# Reshaping a minibinder against FAM72A

The target was the protein FAM72A from jawed vertebrates (Gnathostomata). Its binding site combined strands and loops, with hydrophobic side chains lying among acidic groups and exposed backbone.

Target sequence: MSTNNCTFKDRCVSILCCKFCKQVLSSRGMKAVLLADTDIDLYSTDIPPTNTVDFIGRCYFTGIHKCKLKDIACLKCGNIVGYHVIVPCSSCLLSCNNGHFWMFHSQAVYGINRLDSTGVNFLLWGNLPETEECTDEEMLEISAEEYIR

Starting minibinder, 75 residues: PSRLRRYVVYFRVNQERGSPLRVNRALTDRFGRGRYQPGEGNRKSFLTDEDELEEVLELLRSLPVEVEEIRVEPQ

No experiments were involved; all structures and binding effects were computational predictions.

Initially, the binder's first helix rested Pro20 on target Cys77, Leu21 on target Leu75 and Gly78, and Asn24, Arg25 and Thr28 on target Ile56. Binder Arg25 and Arg33 formed salt bridges with target Asp54 and Asp71, respectively. Each candidate was built from the best design so far, the incumbent, and compared with it.

## The first helix and its scaffold

The sequence containing S2P was predicted to bind about as tightly as the start. Neither serine nor proline at this binder loop position made steady contact with the target, and the replacement was not kept.

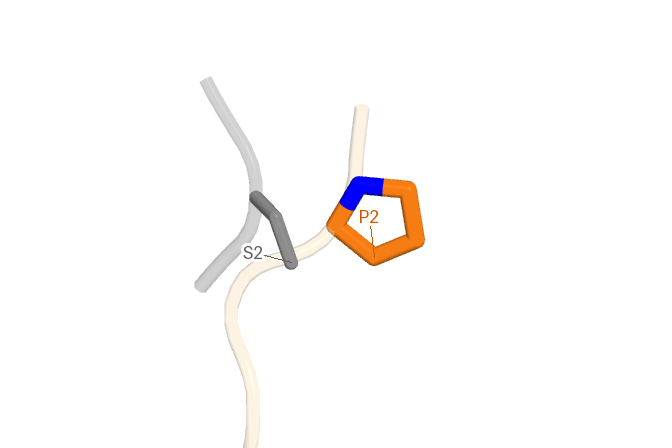
S2P, with the old binder overlaid on the new pose, the old side chain gray and the new orange; target residues, otherwise blue, are too distant to appear. Dashes in these pictures mark polar contacts in a single prediction; only those that persist from model to model count as bonds in the text.

P20Y + N24F was computed to be probably a far worse binder. In the helix, Pro20 had touched target Cys77, while Asn24 had hydrogen-bonded to the backbone of target Gly78. The candidate could not be placed reliably. Aromatic rings may have crowded this surface, and phenylalanine lacks asparagine's hydrogen-bonding amide.

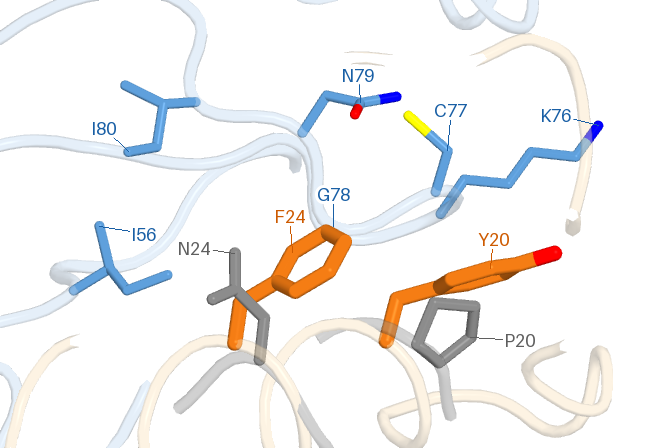
P20Y + N24F beside target Ile56, Cys77 and Gly78.

The takeaway for L21A + K44Q was that predicted binding deteriorated sharply. Alanine shortened the helix side chain that had covered target Leu75, and glutamine replaced a strand lysine bonded to the backbone of target Cys77. No dependable pose emerged, and either replacement could have been responsible.

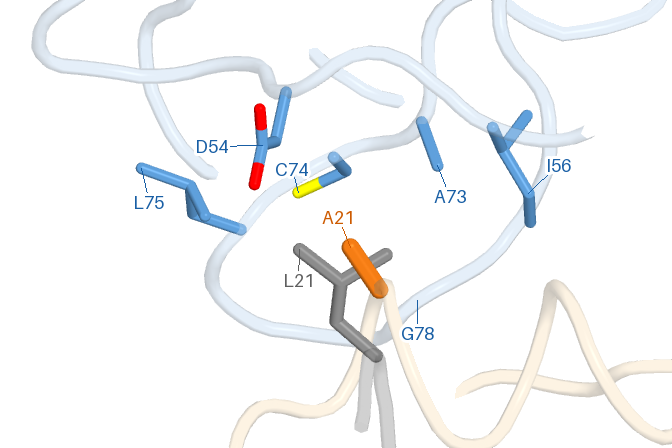
L21A near target Ala73, Leu75 and Gly78.

The sequence containing T48S was predicted to bind more tightly and became the incumbent. Serine removed a methyl group from the binder's second strand. Neither residue steadily touched the target, so direct contacts did not explain the gain.

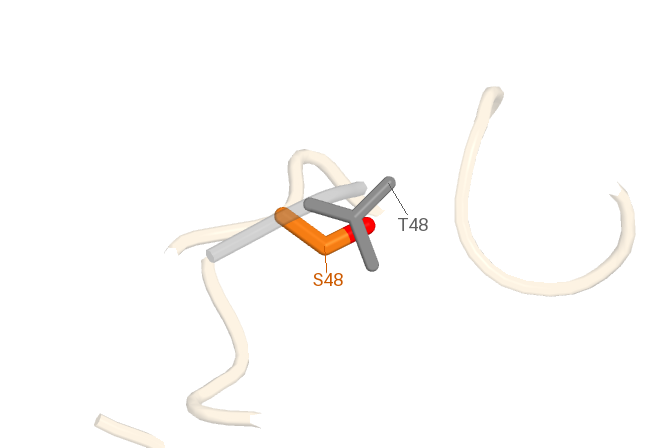
T48S, with no target residue near enough to draw.

## The helix face and flanking loops

Q15R + R33L + Q37M came out as probably a much poorer binder in the modelling, with no trustworthy pose. Among these binder loop residues, Gln15 had only grazed the target and Gln37 had lacked steady contact. Arg33, however, had paired with target Asp71 while packing against and hydrogen-bonding to target Tyr60, making its loss the likeliest cause.

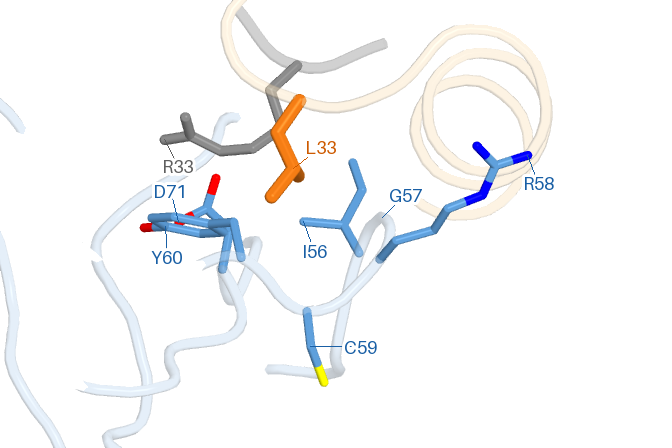
R33L near target Tyr60 and Asp71.

For P20D + R25I, the takeaway was a steep fall in predicted binding. Helix residue Arg25 had bridged to target Asp54 and hydrogen-bonded to the backbone of target Phe55, roles an isoleucine side chain cannot fill. Aspartate also put a charge where binder Pro20 had packed. Without a reliable pose, both remained suspects.

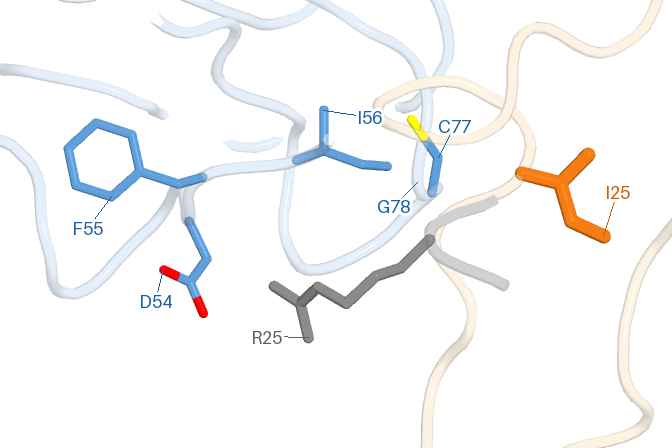
R25I overlaid on the earlier pose, near target Asp54, Phe55 and Ile56.

The sequence containing Q15N + R33M was expected to bind more loosely. Binder Asn15 made no steady contact, while Met33 lay against target Asp71 and Ile80 without a salt bridge. Binder Lys44 also lost a hydrogen bond to target Asn79. Neutral packing seemed a poor substitute for charge pairing.

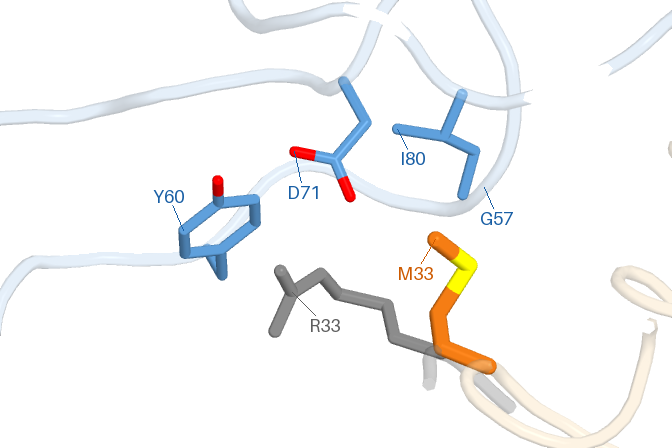
R33M among target Tyr60, Asp71 and Ile80.

L21I + R33S was modelled as probably a worse binder. On the helix, Ile21 reached target Asp54, Ala73 and Leu75, whereas the incumbent's leucine had rested on target Gly78. But the short binder Ser33 lost arginine's contacts, and Lys44 again let go of target Asn79. Those losses may have masked any benefit from isoleucine.

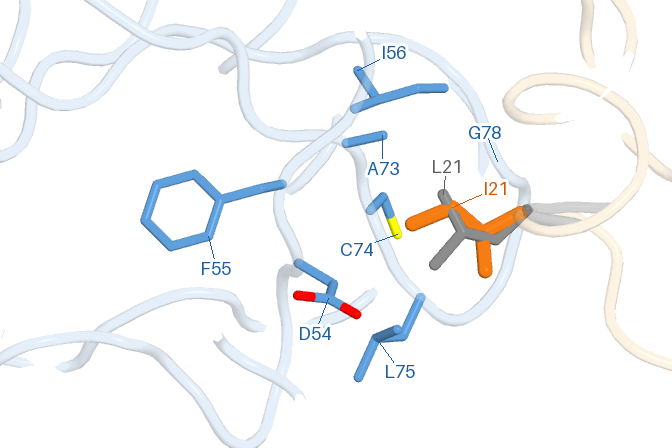
L21I facing target Asp54, Ala73 and Leu75.

The lesson of R33D was that predicted binding deteriorated greatly. This lone replacement put a negative charge where the binder had paired with target Asp71, and no convincing pose remained. Repulsion plausibly compounded the loss of the salt bridge.

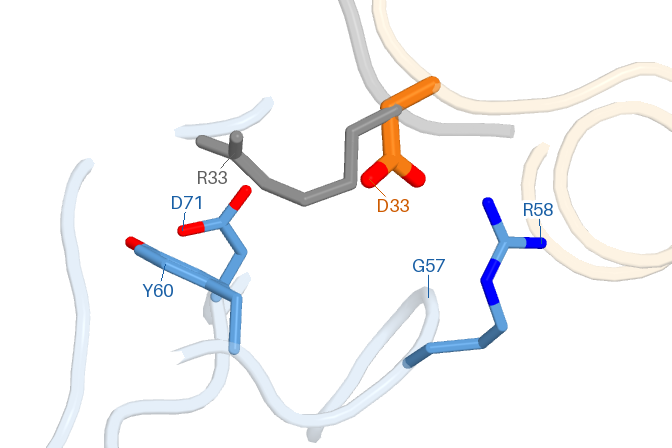
R33D near target Arg58, Tyr60 and Asp71.

The sequence containing L21E + Q37Y was predicted to bind far more loosely, and its placement was uncertain. Glutamate brought an acid to a helix position near target Leu75 and Asp54, probably suiting neither the hydrophobic neighbour nor the acidic one. The binder's new loop tyrosine could also have contributed.

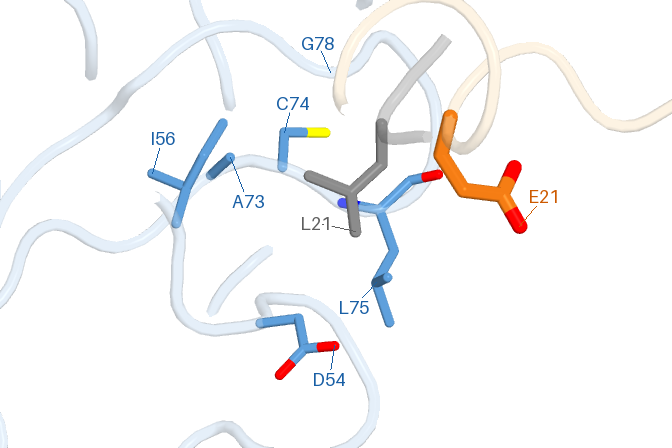
L21E near target Asp54, Ile56 and Leu75.

D29E + R33I + Y36F was, by computation, probably a far weaker binder. The binder's helix residue Asp29 had merely brushed target Gly57 and Arg58, and its loop residue Tyr36 had skimmed target Gly78 and Asn79. No reliable complex emerged, and losing binder Arg33 was again the simplest explanation.

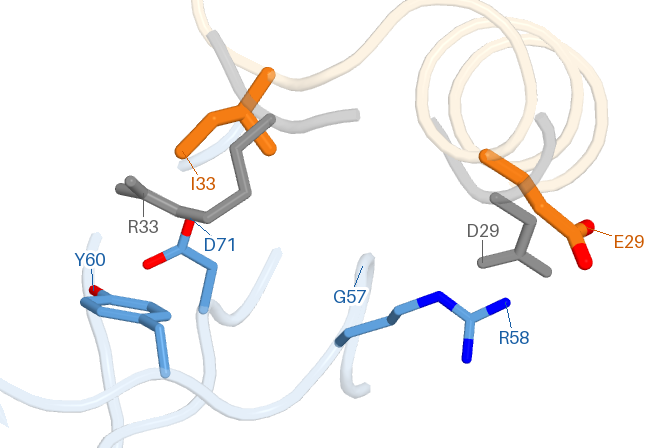
D29E + R33I near target Gly57, Arg58, Tyr60 and Asp71.

## Around target Leu75 and Asp71

The takeaway for P20A + Y36M was that predicted binding improved, and both replacements entered the incumbent. Binder Ala20 kept the contact with target Cys77, while Met36 had no steady partner. In the loop before the helix, binder Arg17 gained hydrogen bonds to target Gln23 and the backbone of target Asn51, and binder Gly18 bonded backbone to backbone with target Leu75. Binder Arg25 stopped packing against target Ile56. Removing proline's rigid ring may have let the loop settle differently, although neither replacement was tested alone.

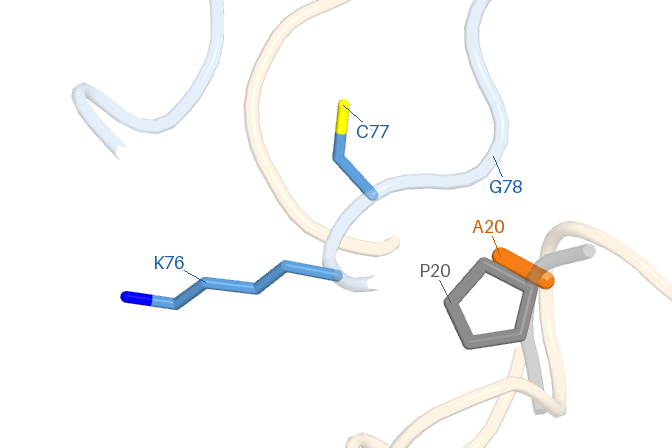
P20A beside target Lys76, Cys77 and Gly78.

The sequence containing R17V bound with about unchanged predicted tightness and was not kept. Valine gave up arginine's contacts with target Gln23, Asn51 and Leu75, and binder Gly18 lost its backbone bond. Meanwhile, binder Arg25 settled on target Ile56 and binder Glu40 on target Phe20. Either this packing compensated, or the lost contacts had contributed little.

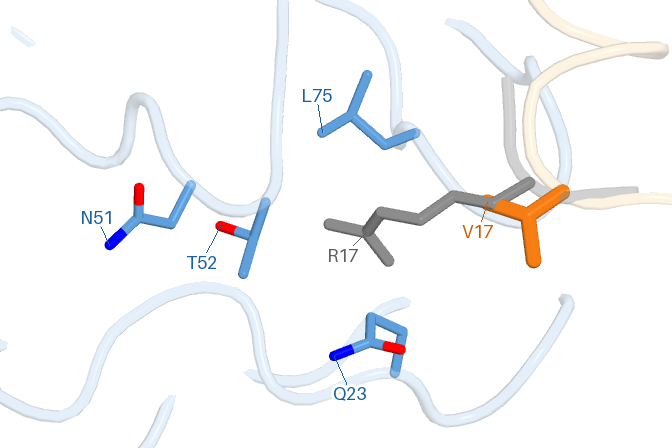
R17V near target Gln23, Asn51 and Leu75.

N24S + K44G was predicted to be probably a much worse binder. On the helix, Ser24 preserved the bond to the backbone of target Gly78 but no longer reached target Ile56. On the strand, Gly44 forfeited lysine's hydrogen bonds to target Cys77 and Asn79. Binder Arg17, Gly18 and Leu21 lost contacts too, suggesting that the shorter residues had loosened the wider interface.

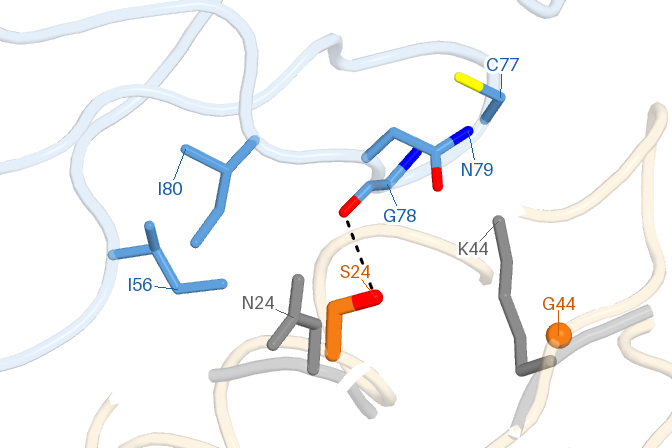
N24S + K44G near target Ile56, Cys77, Gly78 and Asn79.

For R33Y, the message was that computed binding deteriorated severely. The candidate had no dependable pose. Tyrosine offered bulk and a hydroxyl group but lacked the positive charge that had presumably held this binder loop against target Asp71.

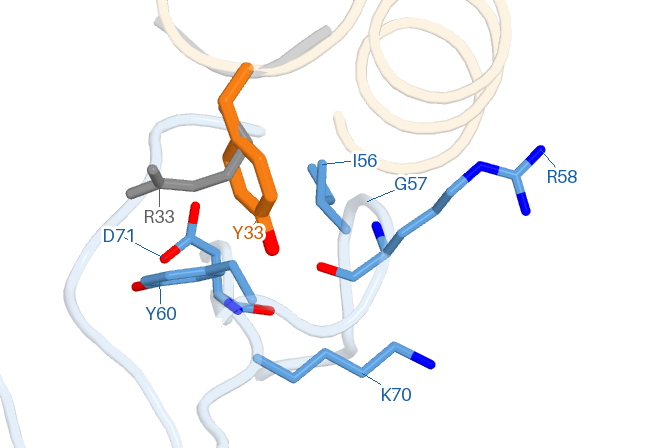
R33Y overlaid on the earlier pose, near target Tyr60 and Asp71.

The sequence containing R17Q + R33L was predicted to bind more loosely. Binder Gln17 made no steady contact, and Leu33 only skimmed target Asp71 and Ile80. Since binder Arg17 had already been replaced without evident cost, position 33 was the likelier cause.

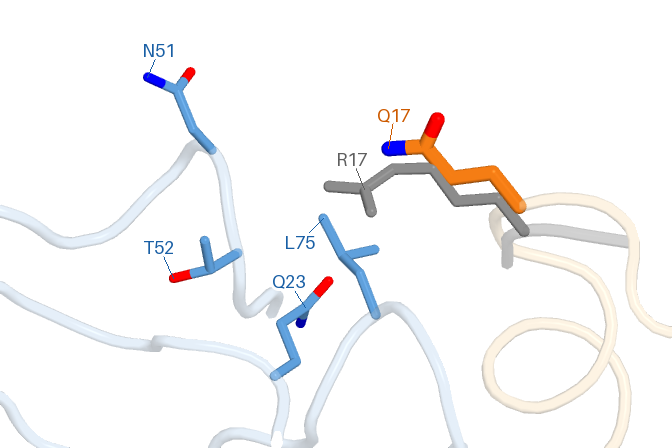
R17Q near target Gln23, Asn51 and Leu75.

S2P + L21V + E54D was computed to be probably a better binder and became the incumbent. Binder Leu21 had by then been touching target Asp54, Ile56, Ala73 and Leu75; the smaller valine kept only Leu75, while binder Glu40 gained packing against target Phe20. Neither binder Pro2 nor the binder's own Asp54, in its second helix, steadily touched the target. S2P had earlier been neutral, so a better fit for valine was plausible, though unproven.

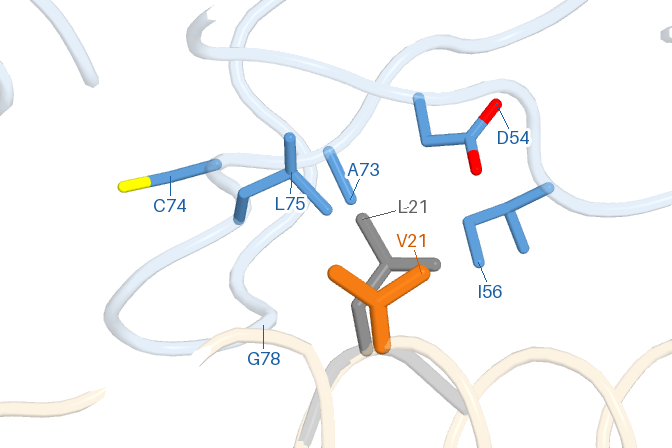
L21V near target Ile56, Ala73 and Leu75, with the old binder overlaid on the new pose.

The takeaway for G18N + Q37H was a large decline in predicted binding. Binder Asn18 only grazed target Leu75, without glycine's backbone bond, and binder His37 lost a faint contact with target Asn79. Binder Arg17 and Glu40 also lost contacts, although Arg25 and Lys44 gained some. Glycine may have allowed a loop shape that asparagine disfavored, but the replacements were not separated.

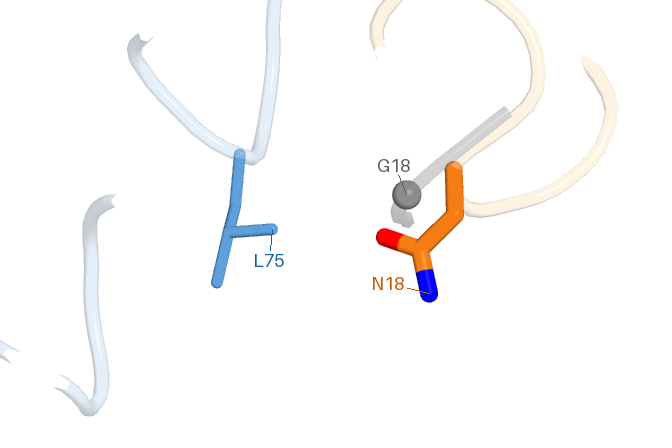
G18N beside target Leu75.

The sequence containing R33Y, now built on the newer incumbent, was predicted to bind far more loosely. This time binder Tyr33 hydrogen-bonded to target Asp71 and the backbone of target Ile56, and packed against target Asp71 and Ile80. These contacts apparently could not make up for losing the salt bridge and the hold on target Tyr60.

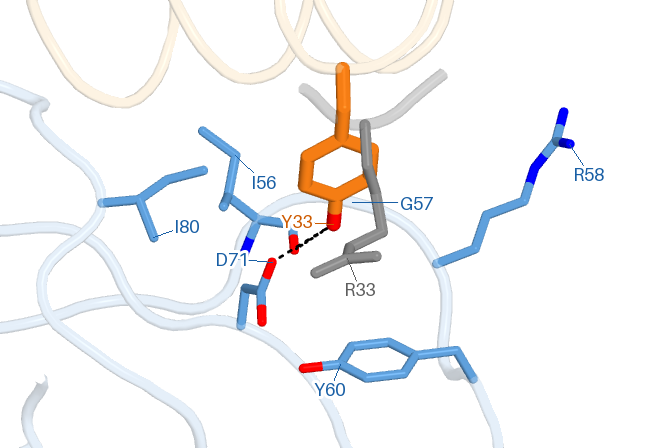
R33Y among target Ile56, Tyr60, Asp71 and Ile80.

## The interface as a whole

The best design carried S2P + P20A + L21V + Y36M + T48S + E54D. It was predicted to bind far better than the start, with a confidently modelled interface.

Final sequence: PPRLRRYVVYFRVNQERGSAVRVNRALTDRFGRGRMQPGEGNRKSFLSDEDELDEVLELLRSLPVEVEEIRVEPQ

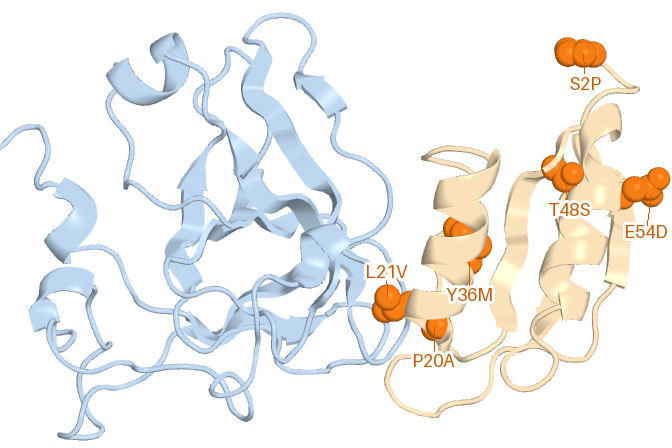
The final complex, with the target pale blue, the binder pale orange and side chains that differ from the start as orange spheres.

Most clearly, the predictions favored arginine at binder position 33, where a long, positive side chain engaged both target Asp71 and Tyr60. Every candidate lacking it fared worse. Along the binder's helix, they favored small Ala20 and compact, hydrophobic Val21 against target Cys77 and Leu75, with Asn24 and Thr28 retained over target Ile56 and Arg25 opposite target Asp54.

They also favored keeping binder Gly18 and Lys44, which bonded to the target's backbone, although that evidence came from combined replacements. Binder position 17 tolerated valine. The changes to avoid were an acid or a neutral substitute at binder position 33 and, more tentatively, acids at 20 or 21, aromatic bulk at 20 or 24, and shortened side chains at 24 or 44.